The starting design is a 93-residue minibinder whose four helices sit against the strands and loops of a PH domain-containing protein from Streptomyces.

Target sequence: MVEPEYDAGGVRIRRMLRSLTRAGHVQVRDGQLVLKTSYGSEIDSAPVDEVRISGYGMQDSALATISGTRYVLRFGLGHRAGLLNAVRTARAKAAAERGVLGG

Starting binder: SEELYYYNLFLELYAQAERMAKEGDKDAKAVFKMLKEVKKYAKSPKAVMKVMKVFQYYEFADDDEDEELTEEEKDEKTRAKVYKEVLNILKNN

Here is the predicted structure of the unmutated complex.
Amino acid sequence: MVEPEYDAGGVRIRRMLRSLTRAGHVQVRDGQLVLKTSYGSEIDSAPVDEVRISGYGMQDSALATISGTRYVLRFGLGHRAGLLNAVRTARAKAAAERGVLGG
Amino acid sequence: SEELYYYNLFLELYAQAERMAKEGDKDAKAVFKMLKEVKKYAKSPKAVMKVMKVFQYYEFADDDEDEELTEEEKDEKTRAKVYKEVLNILKNN
């Protein structure tokens, strides 16, 4: 079974002022950040080390740049902090694995 | 500064919209058209900041309440509102 390390649903995702979904998902899975529609189709994904995520405007929103593409994410309360923590954790895990393998 | 922050966001959005528009993305073509006018006509970083704040506002705005519109029609309506406000900013700044 493959469960994501983090999954936030009900996420509004926009790109170039186009609404891609009103109830999508943002997941952290196997060191990847994954954006999905409400139907589970993948919008985009990239290794967490290649993603930039920052707060953007309101507390319930974030700007995510994935493989050079800018997405605006709007969450429910508390979900942005959870995502940022999940990404931080995934990056730390990836760095530790590199240190063990490259060391 | 706040003006520098929004100017850098503008530069990033401009580059991404240009790339996506060249690849044929119609939403990016519409956004890029607006951003080209901003680059050509904005007289100051303050005008660019005002434009980027308009983008930010509409990126978080709730959907249009007209349930008879398709999602594409709602997005087009949003882009038209943004473009109208951008043109006002460029005219007045």
């Amino acid at each position: 079974m493959v469960e994501p390390e983090y999954d936030a649903g009900g996420v509004r995702i926009r790109r170039m002022l186009r609404s891609l979904t009103r109830a999508g998902h943002v997941q952290v899975r196997d060191g990847q950040l994954v954006l999905k529609t409400s139907y589970g189709s993948e919008i985009d994904s990239a290794p967490v080390d290649e993603v930039r995520i920052s707060g953007y405007g309101m507390q319930d929103s974030a700007l995510a740049t994935i493989s050079g593409t800018r997405y605006v994410l709007r969450f429910g309360l508390g979900h942005r902090a959870g995502l940022l923590n999940a990404v931080r954790t995934a990056r730390a895990k990836a760095a530790a694995e590199r240190g063990v393998l490259g060391g | 500064s706040e003006e520098l922050y929004y100017y850098n966001l503008f530069l990033e959005l401009y580059a991404q919209a240009e790339r996506m528009a060249k690849e044929g993305d119609k939403d990016a073509k519409a956004v890029f058209k607006m951003l080209k006018e901003v680059k050509k006509y904005a007289k100051s970083p303050k005008a660019v900041m005002k434009v980027m704040k308009v983008f930010q506002y509409y990126e978080f705005a709730d959907d249009d309440e007209d349930e008879e519109l398709t999602e594409e029609e709602k997005d087009e309506k949003t882009r038209a509102k943004v473009y109208k406000e951008v043109l006002n900013i460029l005219k007045n700044n």

The binder's helices surround the target's Met16 and Leu17, and helix 3 also reaches target Tyr56 and Val72. Around these greasy patches, acidic binder residues pair with target arginines. All structures and binding changes here are computational predictions, not laboratory observations. Each step mutates the parent sequence, meaning the best design so far.

## Ala28→Met

What happens when Ala28→Met lengthens a side chain in the binder's helix 2? Computed binding goes down. The methionine touches target Met16, as alanine did, but its neighbours shift: binder Ala17, Met20 and Val31 lose contact with Met16, while Gln16 and Phe55 gain it. The added bulk probably disturbs a snug fit.

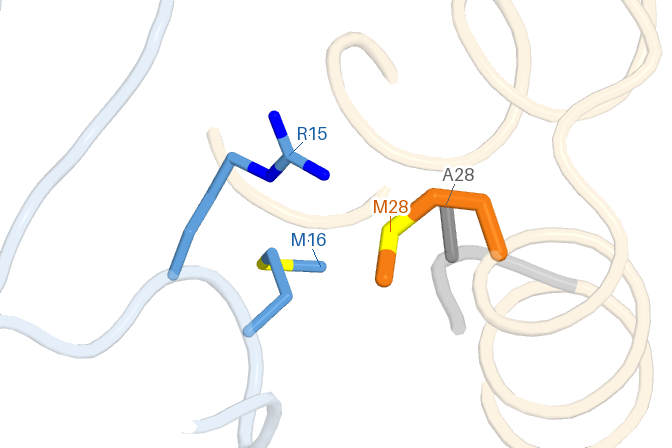
Ala28→Met beside target Arg15 and Met16, with the old side chain gray, the new one orange and target residues blue. Only one of the repeated predictions is pictured each time, with dashes for its possible hydrogen bonds; the discussion ignores those that don't recur across predictions.

## Leu13→Gly

How does the binder fare when Leu13→Gly removes a side chain from helix 1? Predicted binding is much weaker. Leucine rests against target Met16, whereas glycine only grazes it and Arg15. Binder Ala28 also loses touch with Met16, and binder Ala61 loses its backbone hydrogen bond to target Arg14. In this parent sequence, leucine seems to help seat the binder.

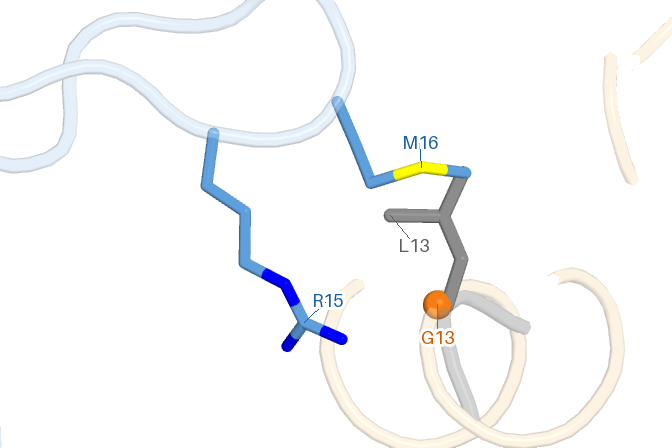
Leu13→Gly near target Arg15 and Met16, with the old binder laid onto the new pose.

## Ala28→Trp

What does an aromatic ring do in helix 2, through Ala28→Trp? This variant is expected to be a far weaker binder. Alanine lies against target Met16, but the variant cannot be placed reliably, so its contacts are unknown. Taken with the methionine result, this suggests that the position has little spare room.

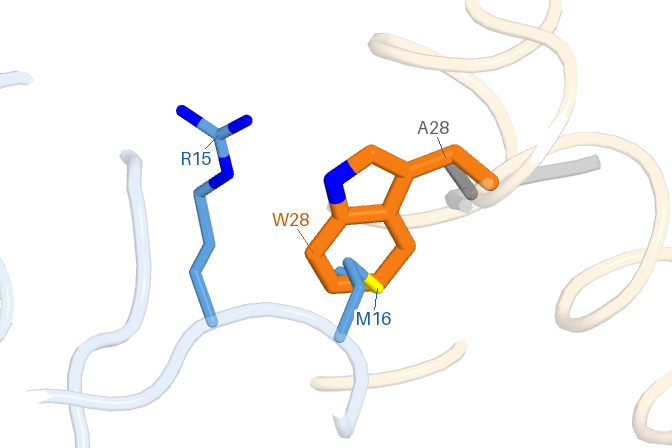
Ala28→Trp near target Arg15 and Met16, with the variant laid onto the earlier design's pose.

## Val31→Trp

What about the same ring one turn further along, with Val31→Trp? The mutation is predicted to diminish binding. Tryptophan keeps valine's contacts with target Met16 and Leu17 and adds a hydrogen bond to the Met16 backbone. However, binder Ala17 and Ala28 come away from Met16, and binder Phe55 from Leu17. The lost packing may outweigh the new bond.

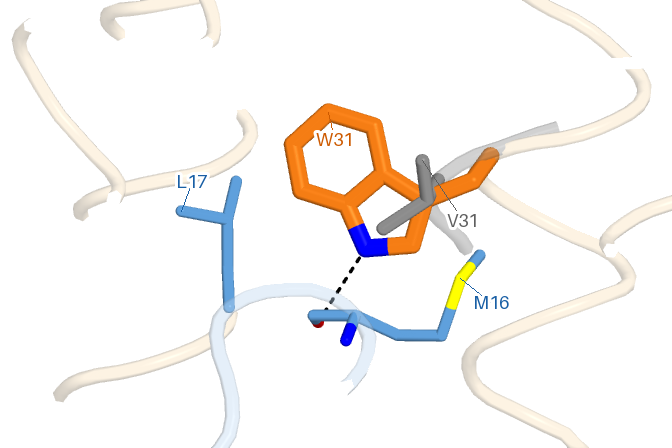
Val31→Trp beside target Met16 and Leu17.

## Met20→Asp

Does it matter if Met20→Asp puts a charge in helix 1? Computed binding hardly moves. Methionine lies across target Arg15 and Met16, while aspartate forms a salt bridge with Arg15 instead. Packing and charge pairing appear to trade about evenly, and the parent sequence stays.

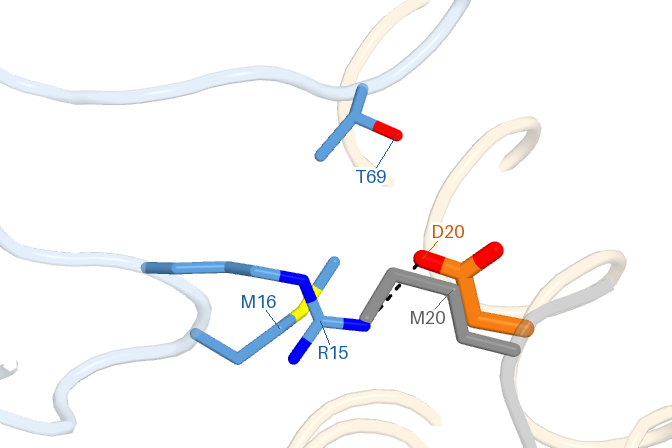
Met20→Asp with target Arg15, Met16 and Thr69.

## Glu59→Gln

What follows when Glu59→Gln turns an acid in helix 3 into an amide? Predicted binding is weaker. Glutamate forms a salt bridge with target Arg70 and both touches and hydrogen-bonds to target Tyr56. Glutamine gives these up, though it keeps target Arg14 and Val72 and picks up Leu17. Since the side chains are similar in size, the carboxylate is probably what matters.

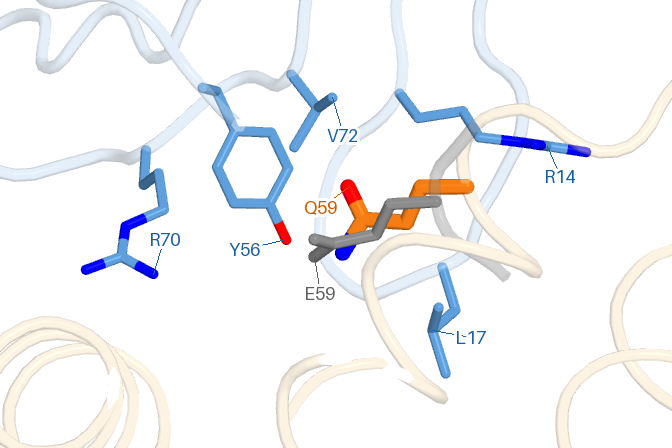
Glu59→Gln among target Arg14, Leu17, Tyr56, Arg70 and Val72.

## Asp63→Glu

How does a longer acid, Asp63→Glu, affect the loop after helix 3? Predicted binding stays about the same. Aspartate pairs with target Arg14 and Arg22, and glutamate only with Arg22. The bridge to Arg14 seems dispensable, but the mutation offers no gain and is left behind.

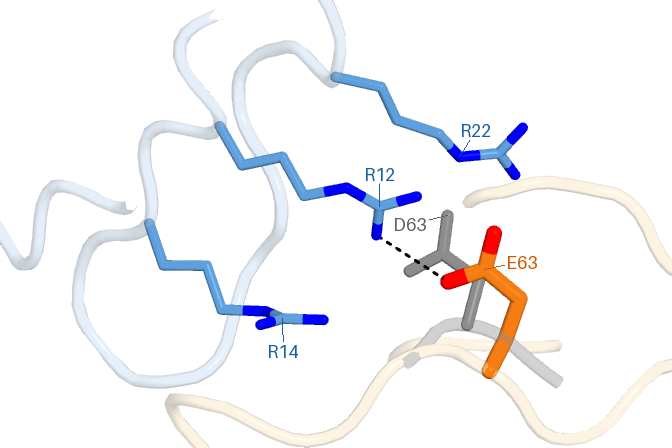
Asp63→Glu with target Arg12, Arg14 and Arg22.

## Asp27→Ala

What if Asp27→Ala takes an acid out of helix 2? Computed binding goes up, and the mutation joins the parent sequence. Alanine still touches target Arg18, though the salt bridge is gone. Elsewhere, binder Gln16 reaches target Met16 and binder Arg79 hydrogen-bonds to the backbone of target Leu17, while binder Val31 leaves Leu17. This resettling, perhaps helped by alanine's preference for helices, may more than repay the lost charge pair.

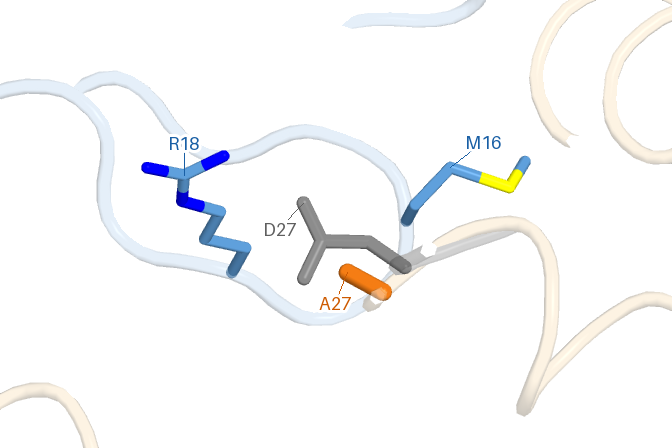
Asp27→Ala beside target Met16 and Arg18.

## Ala61→Tyr

What does Ala61→Tyr do in the loop after helix 3? Computed binding is essentially unchanged, so alanine stays. Either residue hydrogen-bonds to target Arg14 through its own backbone, which may explain why the side chain makes so little difference.

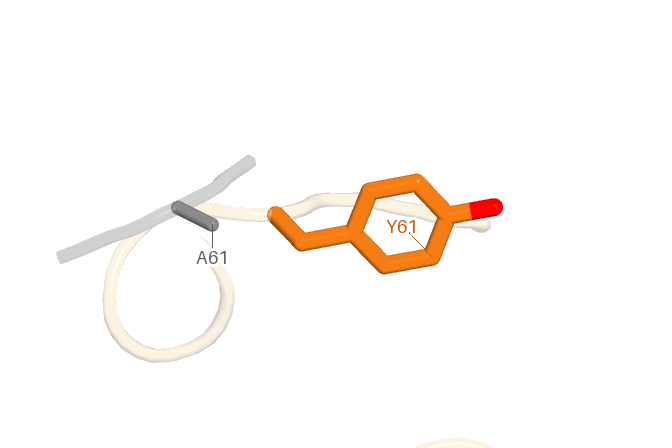
Ala61→Tyr, with no target residue close enough to be drawn.

## Phe60→Leu

How does the end of helix 3 respond when Phe60→Leu swaps a ring for a branched chain? This step is predicted to boost binding and is carried forward. Leucine keeps the contacts with target Tyr56, Ser61 and Val72 and the backbone hydrogen bond to target Arg74, and it touches target Met58 in place of Leu63. A smaller hydrophobic side chain may fit this patch more comfortably.

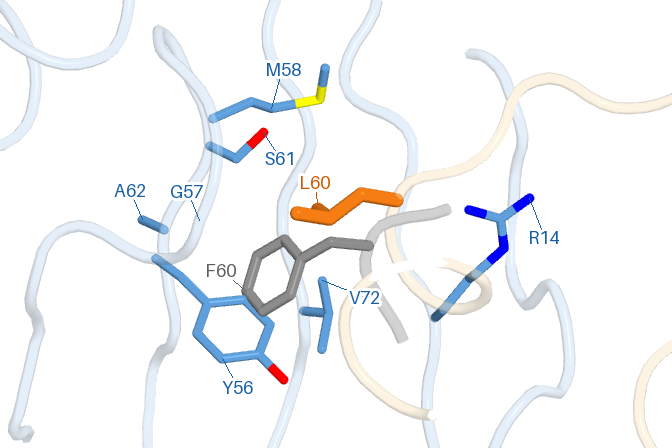
Phe60→Leu with target residues including Tyr56, Met58, Ser61 and Val72.

## Leu13→Gly in the current parent sequence

With Ala27 and Leu60 now in the binder, what does Leu13→Gly do? Predicted binding is stronger, and the variant becomes the parent sequence. Leucine here contacts target Met16 and Arg70, which glycine scarcely reaches. Arg70 exchanges its salt bridge with binder Glu59 for one with Glu12 and gains a hydrogen bond to the backbone of binder Leu9. Binder Asp25 also pairs with target Arg15.

The vacated space may let Arg70 settle against helix 1. Because the same mutation sharply lowers computed binding in the starting design, its effect evidently depends on one or both of the intervening changes.

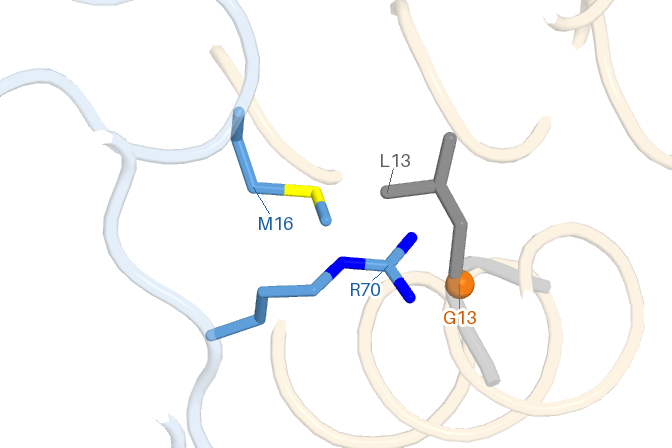
Leu13→Gly beside target Met16 and Arg70.

## Glu12→Ser

What comes of Glu12→Ser, which puts a short polar side chain in helix 1? Computed binding holds level, and glutamate is retained. Salt bridges with target Arg52 and Arg70 give way to a hydrogen bond with Arg70. Binder Leu60 gains a backbone hydrogen bond to target Arg12, which may compensate.

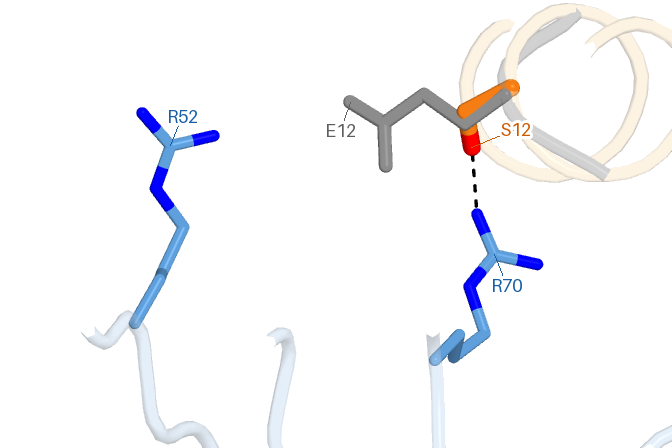
Glu12→Ser with target Arg52 and Arg70.

## Glu71→Asp

Does shortening an acid in helix 4, with Glu71→Asp, change anything? The variant is expected to bind about equally well and is not adopted. Both acids form a salt bridge with target Arg22, whose flexible side chain can probably accommodate either length.

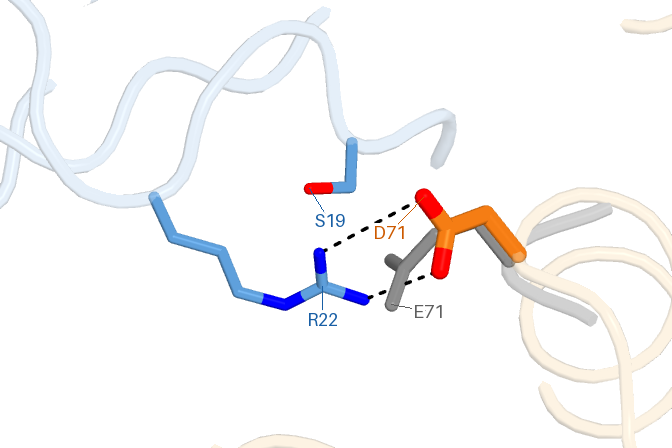
Glu71→Asp near target Ser19 and Arg22.

## Leu60→Asp

What happens when Leu60→Asp brings a charge to the end of helix 3? Computed binding goes down sharply. Aspartate still touches target Tyr56 and hydrogen-bonds to target Ser61, but leucine's contacts with target Gly57, Met58 and Arg74 disappear. Binder Leu9 and Glu12 also lose their bonds to target Arg70. Shielding a charge from water on this largely nonpolar patch is likely costly, and leucine stays.

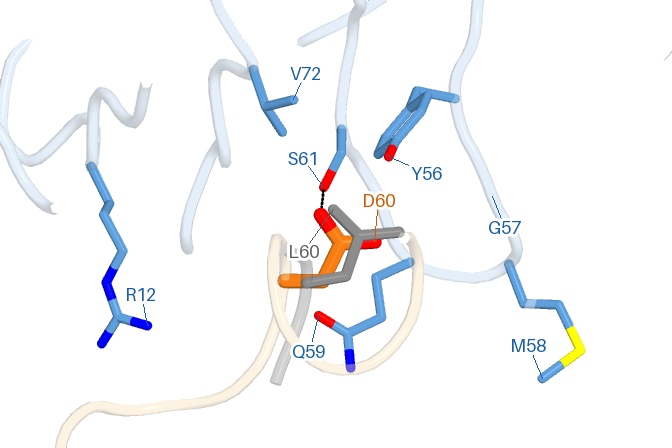
Leu60→Asp with target residues including Tyr56, Gly57, Met58 and Ser61.

## Glu12→Ala

What if Glu12→Ala leaves just a methyl group at this helix 1 position? Predicted binding is much the same, and the parent sequence stands. The bridges to target Arg52 and Arg70 vanish, with alanine merely brushing Arg70, while binder Glu59 and Leu60 pick up contacts. As with serine, those bridges appear replaceable.

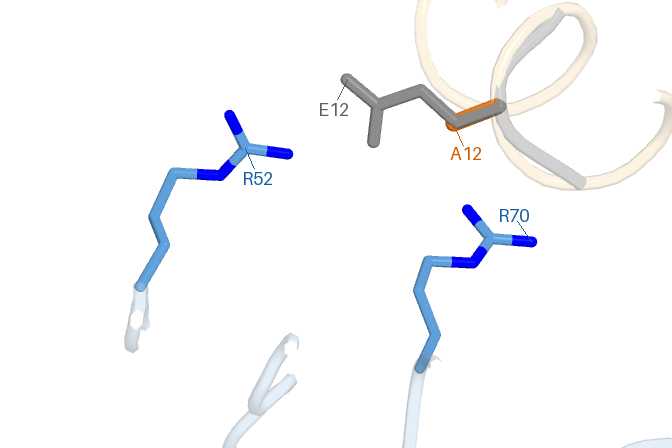
Glu12→Ala with target Arg52 and Arg70.

## Tyr58→Glu

How does Tyr58→Glu, an acid for a ring in helix 3, turn out? It is predicted to diminish binding greatly, so tyrosine remains. Tyrosine's backbone hydrogen-bonds to target Arg14, whereas glutamate forms a salt bridge with Arg14 and touches target Arg74. Next door, however, binder Glu59 loses its backbone bond to Arg14 and its hold on target Tyr56. The new pairing may pull this segment out of position.

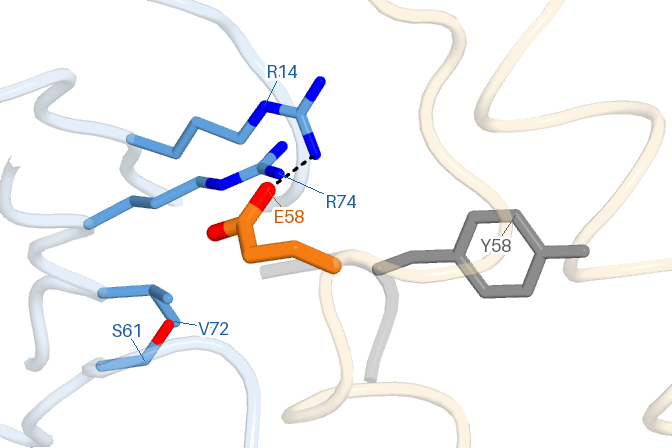
Tyr58→Glu near target Arg14, Ser61, Val72 and Arg74, with the old binder laid onto the new pose.

## The resulting design

The best design overall carries Leu13→Gly, Asp27→Ala and Phe60→Leu, and its predicted binding is far stronger than that of the start, with a confidently modelled interface.

Final binder: SEELYYYNLFLEGYAQAERMAKEGDKAAKAVFKMLKEVKKYAKSPKAVMKVMKVFQYYELADDDEDEELTEEEKDEKTRAKVYKEVLNILKNN

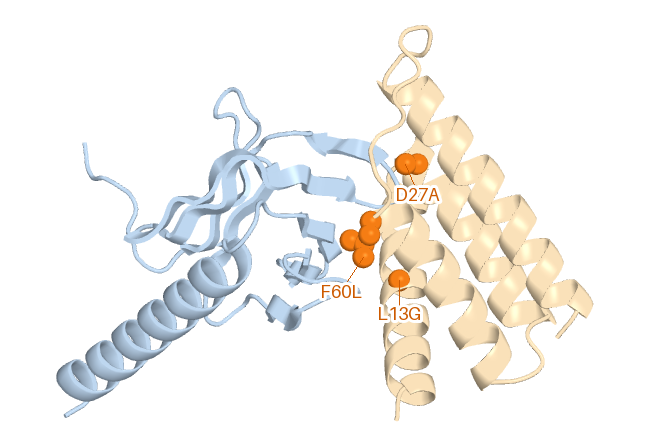
The whole final complex, with the target pale blue, the binder pale orange and side chains that differ from the start as orange spheres.

## What this target wants from a binder

The predictions favor close, uncrowded packing around target Met16 and Leu17, supplied by binder residues including Ala17, Ala28, Val31, Phe55 and Val82. On helix 3, they favor tyrosine at 58, glutamate at 59 and a hydrophobic residue at 60, preferably leucine, in a stretch whose backbone bonds to target Arg12, Arg14 and Arg74. Alanine is preferred to aspartate at binder position 27, and glycine at 13 is favored only in the background containing Ala27 and Leu60.

Binder positions 12, 20, 61, 63 and 71 tolerate the substitutions tried. The predictions argue against bulk at 28 or 31, neutralizing 59, and placing an acid at 58 or 60. Although this target is rich in arginines, an extra salt bridge is not expected to make up for disturbed packing and backbone hydrogen bonds.